# Design review: an antibody Fv against a cyanobacterial DUF5340 protein

The surface covered by this Fv, on a DUF5340 domain-containing protein from Cyanobacteriota, comprised two helical stretches and the short loop between them. It offered exposed isoleucines and a proline among acidic, basic and amide side chains. All structures and binding effects described here came from computational prediction, and none was measured.

Target sequence: MKPIPLPSHVHYELLLQLLERKTIIAVEKNPALREQVQQLIISLRKALAQQKQLEATCNQTYTPIEYRWSLNSVNGQPETASEVITPRPLSSEQES

Starting Fv: VH: QVQLQESGPGLVKPSETLSLTCTVSGFPVEDAIWHWVRQAPGKGLEWLGVILDGLPPFYNTPFTSRLTISVDTSKNQFSLKLSSVTAADTAVYYCARTNEGAFDHWGQGTLVTVSS VL: EIVLTQSPDFQSVTPKEKVTITCRASQSVGKLLHWYQQKPDQSPKLLIKHASELVSGIPSRFSGSGSGTDFTLTINSLEAEDAATYYCQQNSGYPLTFGQGTKLEIK

The predicted pose of the binder on its target:
Amino acid sequence: MKPIPLPSHVHYELLLQLLERKTIIAVEKNPALREQVQQLIISLRKALAQQKQLEATCNQTYTPIEYRWSLNSVNGQPETASEVITPRPLSSEQES
Amino acid sequence: QVQLQESGPGLVKPSETLSLTCTVSGFPVEDAIWHWVRQAPGKGLEWLGVILDGLPPFYNTPFTSRLTISVDTSKNQFSLKLSSVTAADTAVYYCARTNEGAFDHWGQGTLVTVSS
Amino acid sequence: EIVLTQSPDFQSVTPKEKVTITCRASQSVGKLLHWYQQKPDQSPKLLIKHASELVSGIPSRFSGSGSGTDFTLTINSLEAEDAATYYCQQNSGYPLTFGQGTKLEIK
């Protein structure tokens, strides 16, 4: 079975770090903007949680996962072999 | 169906810490923006502060030194601690949620009386 | 701090008549102003958001208008169940603030 291509957890985490550590401070005196940034943070957290649920289902069904940074594959291979994850509990190693 | 319920002691002695918990049902506490609002008997509404899980809370200025708001995702709760209370802190305390800047959900409120 | 001043503080009104409550902000809040109804011994209930958006489930006799500093809540054809205290609230600046309230009684 071909690995399912998914975004890396790091994609979500980098966006969240920017929003949580820089963007929120830039708007901290404006309640309307601050709440919009907080809502964006909530939406990204939900997206990551839903991806982790999909990964858990893949792990239960022995479906391999491949993390990608882009849509492109090089020479018909995964971007790197280190991005192909053998079935295991992913959520226990990604404390957030 | 989102439901909010405040709980905690109804009577607190002066100079002690007022401690309340809001239990959230039907909605993950980490997925919304939560507030505490209070209302002294026969008076209007006073905003105390706001929290989103994982971020520092923002407090109304008079309460900055006395107020702590926190989130417990494992119990699906958020909480309030107000230290060094006086009779002026006697009020009904509401937990609430905002959406687009408006308070769309409120708890039932709990009266906290500060008295010796 | 943005102060919201409501008018009147108290009004006794006859059923089926039109009621107008005003809220004046000490500085512009744009449309970031919301209206609540609070009956005795109950929590506040959101009626109108963003000055004029009627919340789902609220009777159409309630309406809101205004922008900037001057806002109006209107109740067309008042009903007995509308006896309550009404508050405006802004989220344009910290701290979030409420008006002092307008108490409506039914004659």

Binder residues are marked HC for the heavy chain or LC for the light chain, and unmarked residues belong to the target. Numbering is sequential along each chain and follows no antibody scheme.

At the start, HC I33 and HC L52 lay against the helical face bearing Q38, I41 and I42, flanked by HC D31 at K46 and HC L55 at E20. CDR-H3 hydrogen-bonded to E35, while the light chain covered the region around P31.

## CDR-H3 and the surrounding rim

In round 1, the binder was changed by HC T98Y/G101K, and a large impairment of predicted binding followed. HC T98 and the backbone of HC G101 had both hydrogen-bonded to E35, whereas the variant could not be placed reliably on the target. The bulkier side chains may have crowded this site, though either could have been responsible. The starting Fv remained the working design.

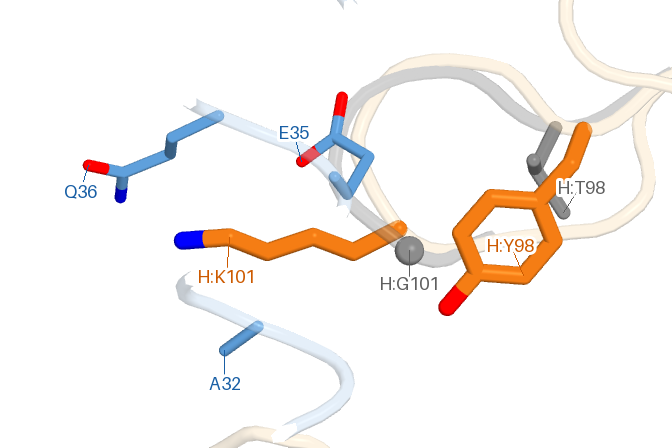
HC T98Y/G101K beside target A32, E35 and Q36, with old side chains in gray, new ones in orange and target residues in blue. Here and below, any dashes link polar atoms that lie close in one sampled model; a bond that most other predictions lack is treated as absent in the text.

Round 2 assessed HC E100R with LC N91I, and the computed verdict was inconsequential. HC R100 lost the backbone hydrogen bond that glutamate had made to E35. LC I91 turned marginal contacts into packing against P31 and a backbone hydrogen bond with A32. Loss and gain may have cancelled, and neither replacement was kept.

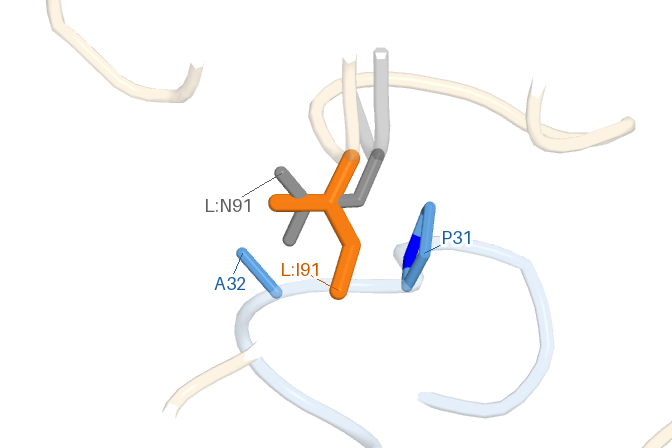
LC N91I with target P31 and A32.

The HC L55F variant of round 3, set against the working design, was predicted to bind about equally well. Leucine had rested on E20, and the larger ring also reached I24 and I41. Elsewhere, LC Y94 gained a hydrogen bond to R34, but HC L52 lost I41, suggesting that the ring partly took over existing packing. Leucine stayed.

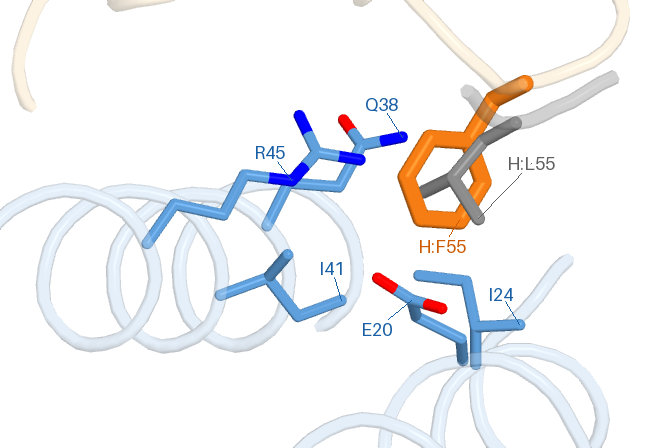
HC L55F among target E20, I24, Q38, I41 and R45.

Round 4 introduced HC P56T with LC L32Y, with no net effect on modelled binding. HC T56 only grazed R34, as proline had, and LC Y32 leaned on A32 much like leucine. Neither found a new partner, and both were dropped.

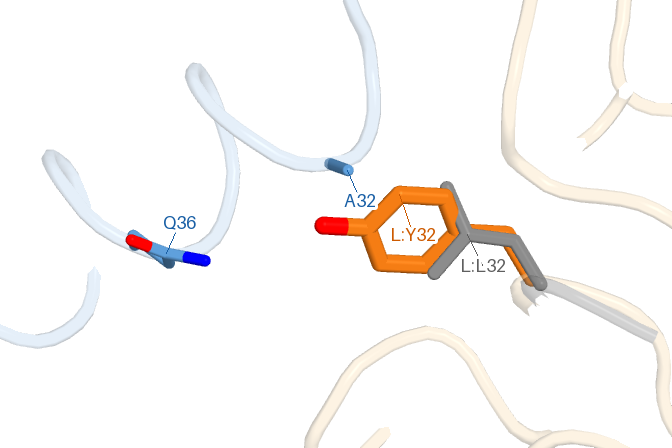
LC L32Y near target A32 and Q36.

For HC F58Y/T98I in round 5, the predicted verdict was beneficial, and the pair entered the working design. Either ring at HC 58 only skimmed E28 and R34. At HC 98, a hydrogen bond to E35 gave way to packing against it. Isoleucine keeps threonine's branched shape and can cover the nonpolar stem of a glutamate, but this round alone could not apportion the gain.

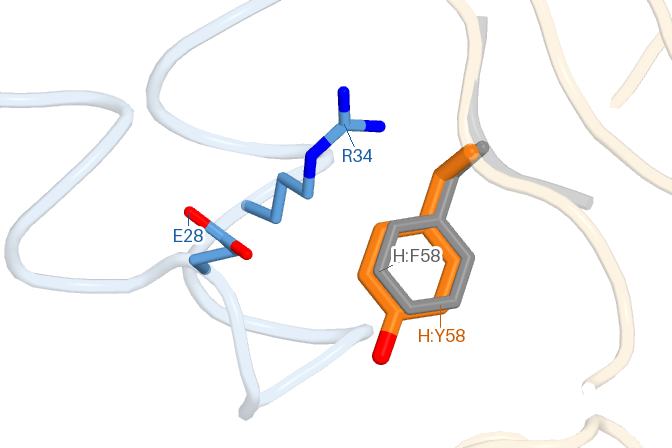
HC F58Y beside target E28 and R34.

Compared with that new working design, the LC L32R variant of round 6 was a weaker predicted binder and was rejected. Leucine by then made little contact with A32, and arginine pressed against it more closely. Alanine offers no countercharge, so the cost of partly burying arginine may have outweighed the added contact.

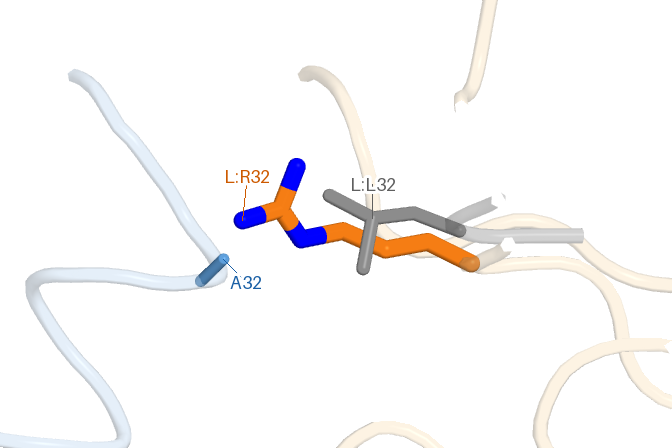
LC L32R next to target A32.

Round 7 made the reversion HC Y58F, which left computed binding about the same. Contact with E28 and R34 stayed faint, although a backbone hydrogen bond from HC P56 to R34 disappeared. The hydroxyl thus seemed dispensable, pointing to HC T98I as the main source of the gain in round 5. The working design retained HC Y58.

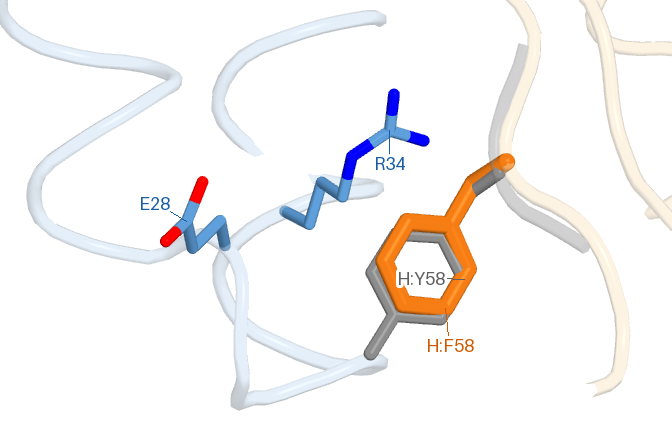
HC Y58F with target E28 and R34.

## The I42 face and the P31 corner

Round 8 tested HC D31Q/L52G, which was judged detrimental to predicted binding and set aside. HC Q31 still lay against K46, though without a complementary charge. HC L52 had covered Q38, I41 and I42, whereas glycine scarcely reached Q38. HC L55 picked up Q38 and I41, apparently without making up the deficit. Lost hydrophobic cover was a plausible cause, but the replacements were not separated.

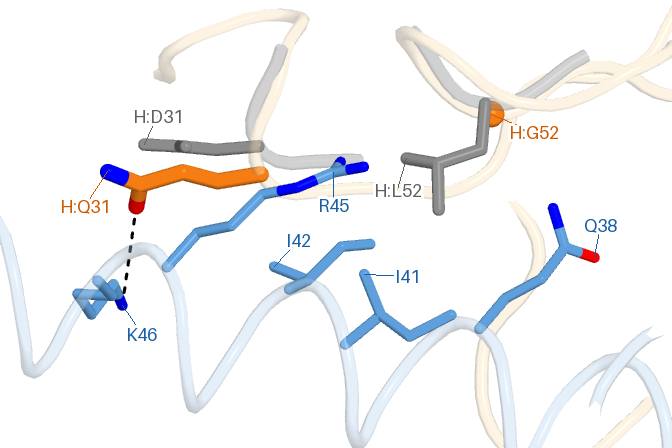
HC D31Q/L52G along target Q38, I41, I42, R45 and K46.

In round 9, the LC Y94Q variant was predicted to bind more strongly than the working design and replaced it. Tyrosine had rested against K29, P31 and R34. Glutamine kept the first two contacts and hydrogen-bonded to R34, whose guanidinium may have suited a flexible amide better. LC N91 also gained a backbone hydrogen bond with A32, while HC I33 lost contact with E35 and HC P56 lost its bond to R34, so a small shift in seating may have contributed.

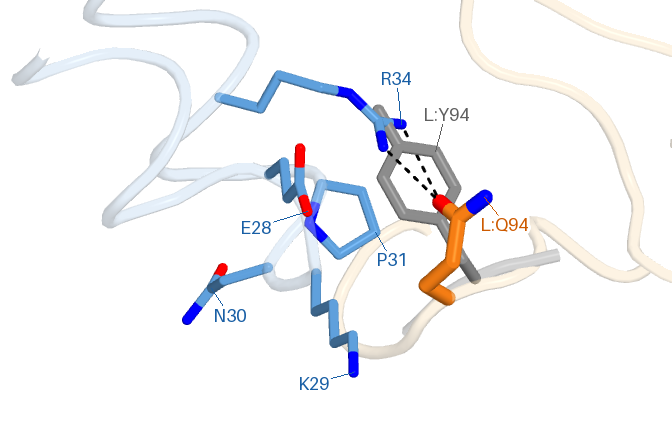
LC Y94Q with target E28, K29, N30, P31 and R34.

The binder received LC G93Y/L96D in round 10, and modelled binding suffered greatly. LC Y93 merely brushed K29 and P31, adding little over glycine, while LC D96 largely gave up leucine's contact with P31. A carboxylate is a poor partner for a nonpolar proline ring, although losing glycine's flexibility could also have strained CDR-L3. Both were discarded.

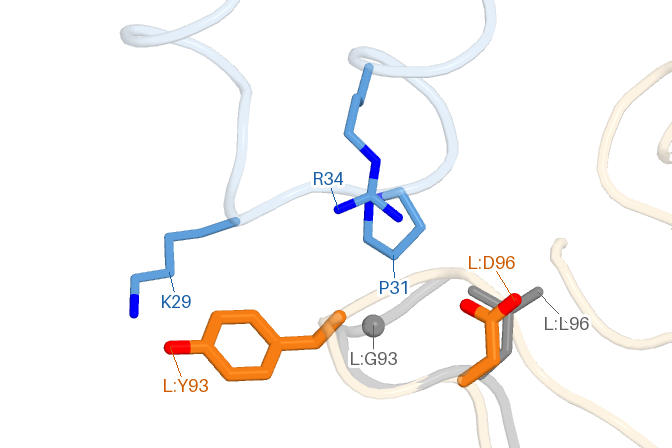
LC G93Y/L96D around target K29, P31 and R34.

Round 11 evaluated HC I33A/L52Y, and the computed verdict was severely detrimental. The original pair had jointly covered Q38, I41 and I42, but the variant had no dependable bound arrangement. Shrinking one side chain while enlarging the other may have spoiled the fit to the helix. The working design was unchanged.

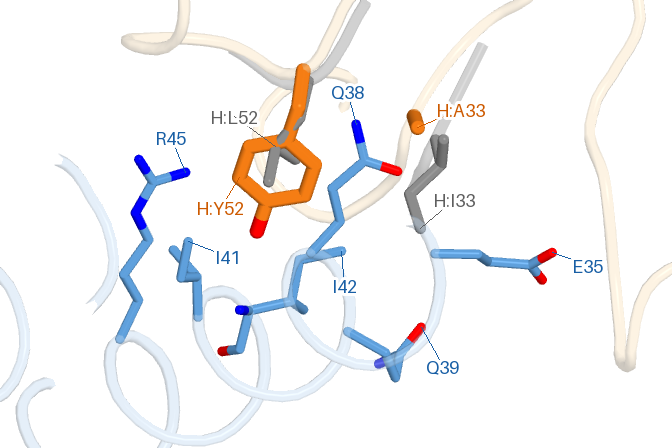
HC I33A/L52Y laid onto the earlier design's pose, with target E35, Q38, Q39, I41, I42 and R45.

## The charged margins and the E35 site

Set against the working design, HC D31F/N99H in round 12 was an equivalent binder in the prediction and was not adopted. HC F31 extended contact from K46 to I42 and R45, while HC H99, like asparagine, hardly engaged E35. The broader packing may only have offset the loss of an acid near basic residues.

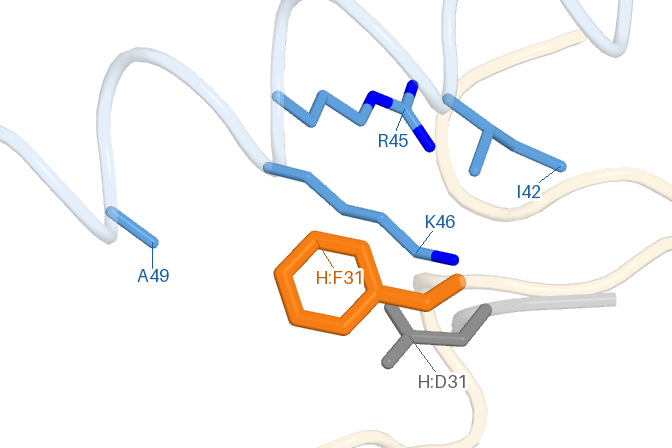
HC D31F beside target I42, R45, K46 and A49.

Round 13 brought in HC D53S/P56R, and predicted binding was enhanced, so both were carried forward. HC S53 preserved the backbone hydrogen bond to R45. HC P56 had no stable partner by then, whereas arginine formed a salt bridge with E28. LC Q94 meanwhile lost contact with K29. The new charge pair was the likeliest explanation, though a contribution from serine could not be excluded.

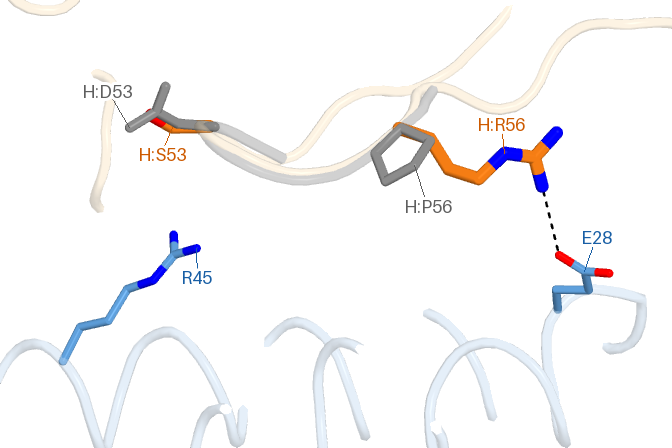
HC D53S/P56R with target E28 and R45.

Round 14 examined HC I98N with LC S92R, and the predicted verdict was detrimental. HC N98 traded packing against E35 for a hydrogen bond, and HC Y58 gained one to E28. LC R92, like serine, stayed at the fringe of N30 and P31. The result fitted a preference for nonpolar packing at HC 98, although the arginine might have shared the blame. Neither was retained.

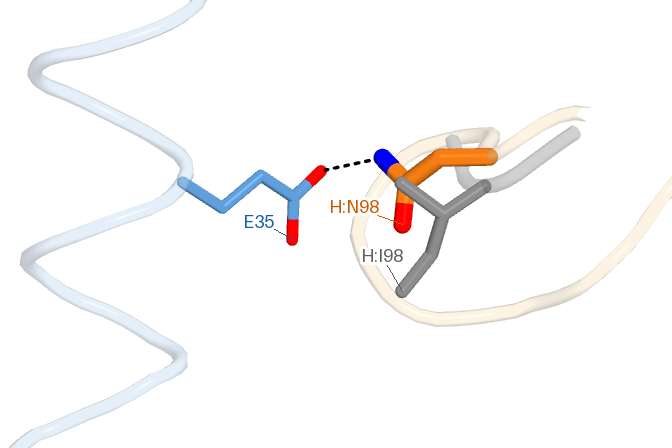
HC I98N next to target E35.

The HC I33E/I98H variant of round 15 was expected to bind far more weakly than the working design and was rejected. HC I33 had covered Q38 and I42, and HC I98 had covered E35. No trustworthy placement emerged for the variant, leaving no new contacts to interpret. Polar groups probably suited these packing sites poorly, and the added acid may have been repelled by E35.

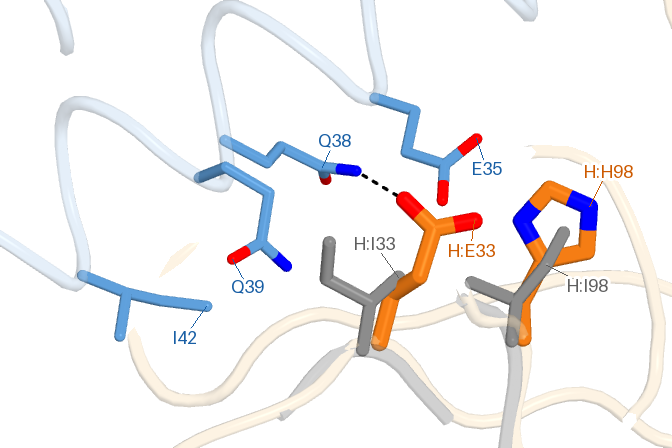
HC I33E/I98H among target E35, Q38, Q39 and I42.

## The interface as a whole

The best design was the one from round 13, carrying HC D53S/P56R/F58Y/T98I and LC Y94Q. Its predicted binding was far better than that of the starting Fv, with moderate confidence in the modelled interface.

Final Fv: VH: QVQLQESGPGLVKPSETLSLTCTVSGFPVEDAIWHWVRQAPGKGLEWLGVILSGLRPYYNTPFTSRLTISVDTSKNQFSLKLSSVTAADTAVYYCARINEGAFDHWGQGTLVTVSS VL: EIVLTQSPDFQSVTPKEKVTITCRASQSVGKLLHWYQQKPDQSPKLLIKHASELVSGIPSRFSGSGSGTDFTLTINSLEAEDAATYYCQQNSGQPLTFGQGTKLEIK

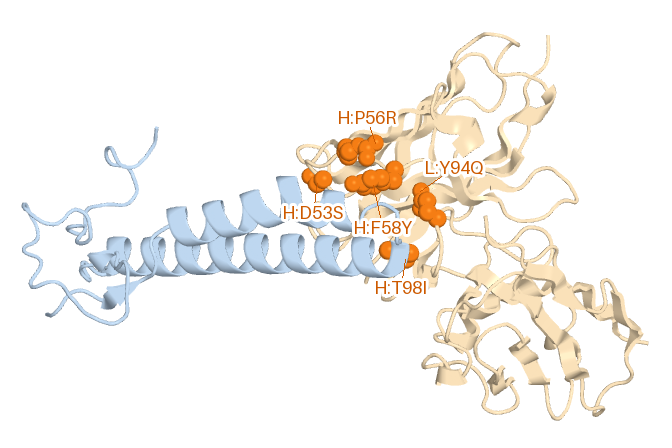
The whole final complex, with the target in pale blue, the binder in pale orange and side chains that differ from the start as orange spheres.

The predictions favored a core of medium-sized aliphatic side chains: HC I33 and HC L52 over Q38, I41 and I42, HC I98 against E35, and LC L96 against P31. Backbone hydrogen bonds accompanied that core, from HC E100 and HC G101 to E35, HC S53 to R45, and LC N91 to A32. At the rim, the favored polar residues had specific partners, namely glutamine at LC 94 for R34 and, tested only alongside HC S53, arginine at HC 56 for E28. HC D31 finished in a salt bridge with K46.

Variants with added aromatic bulk at HC 31, HC 55 or LC 32 brought no predicted gain, and arginine at LC 32 was disfavored. Above all, the predictions argued against hollowing out the core, crowding it, or making it polar or charged, though those warnings all rested on paired replacements.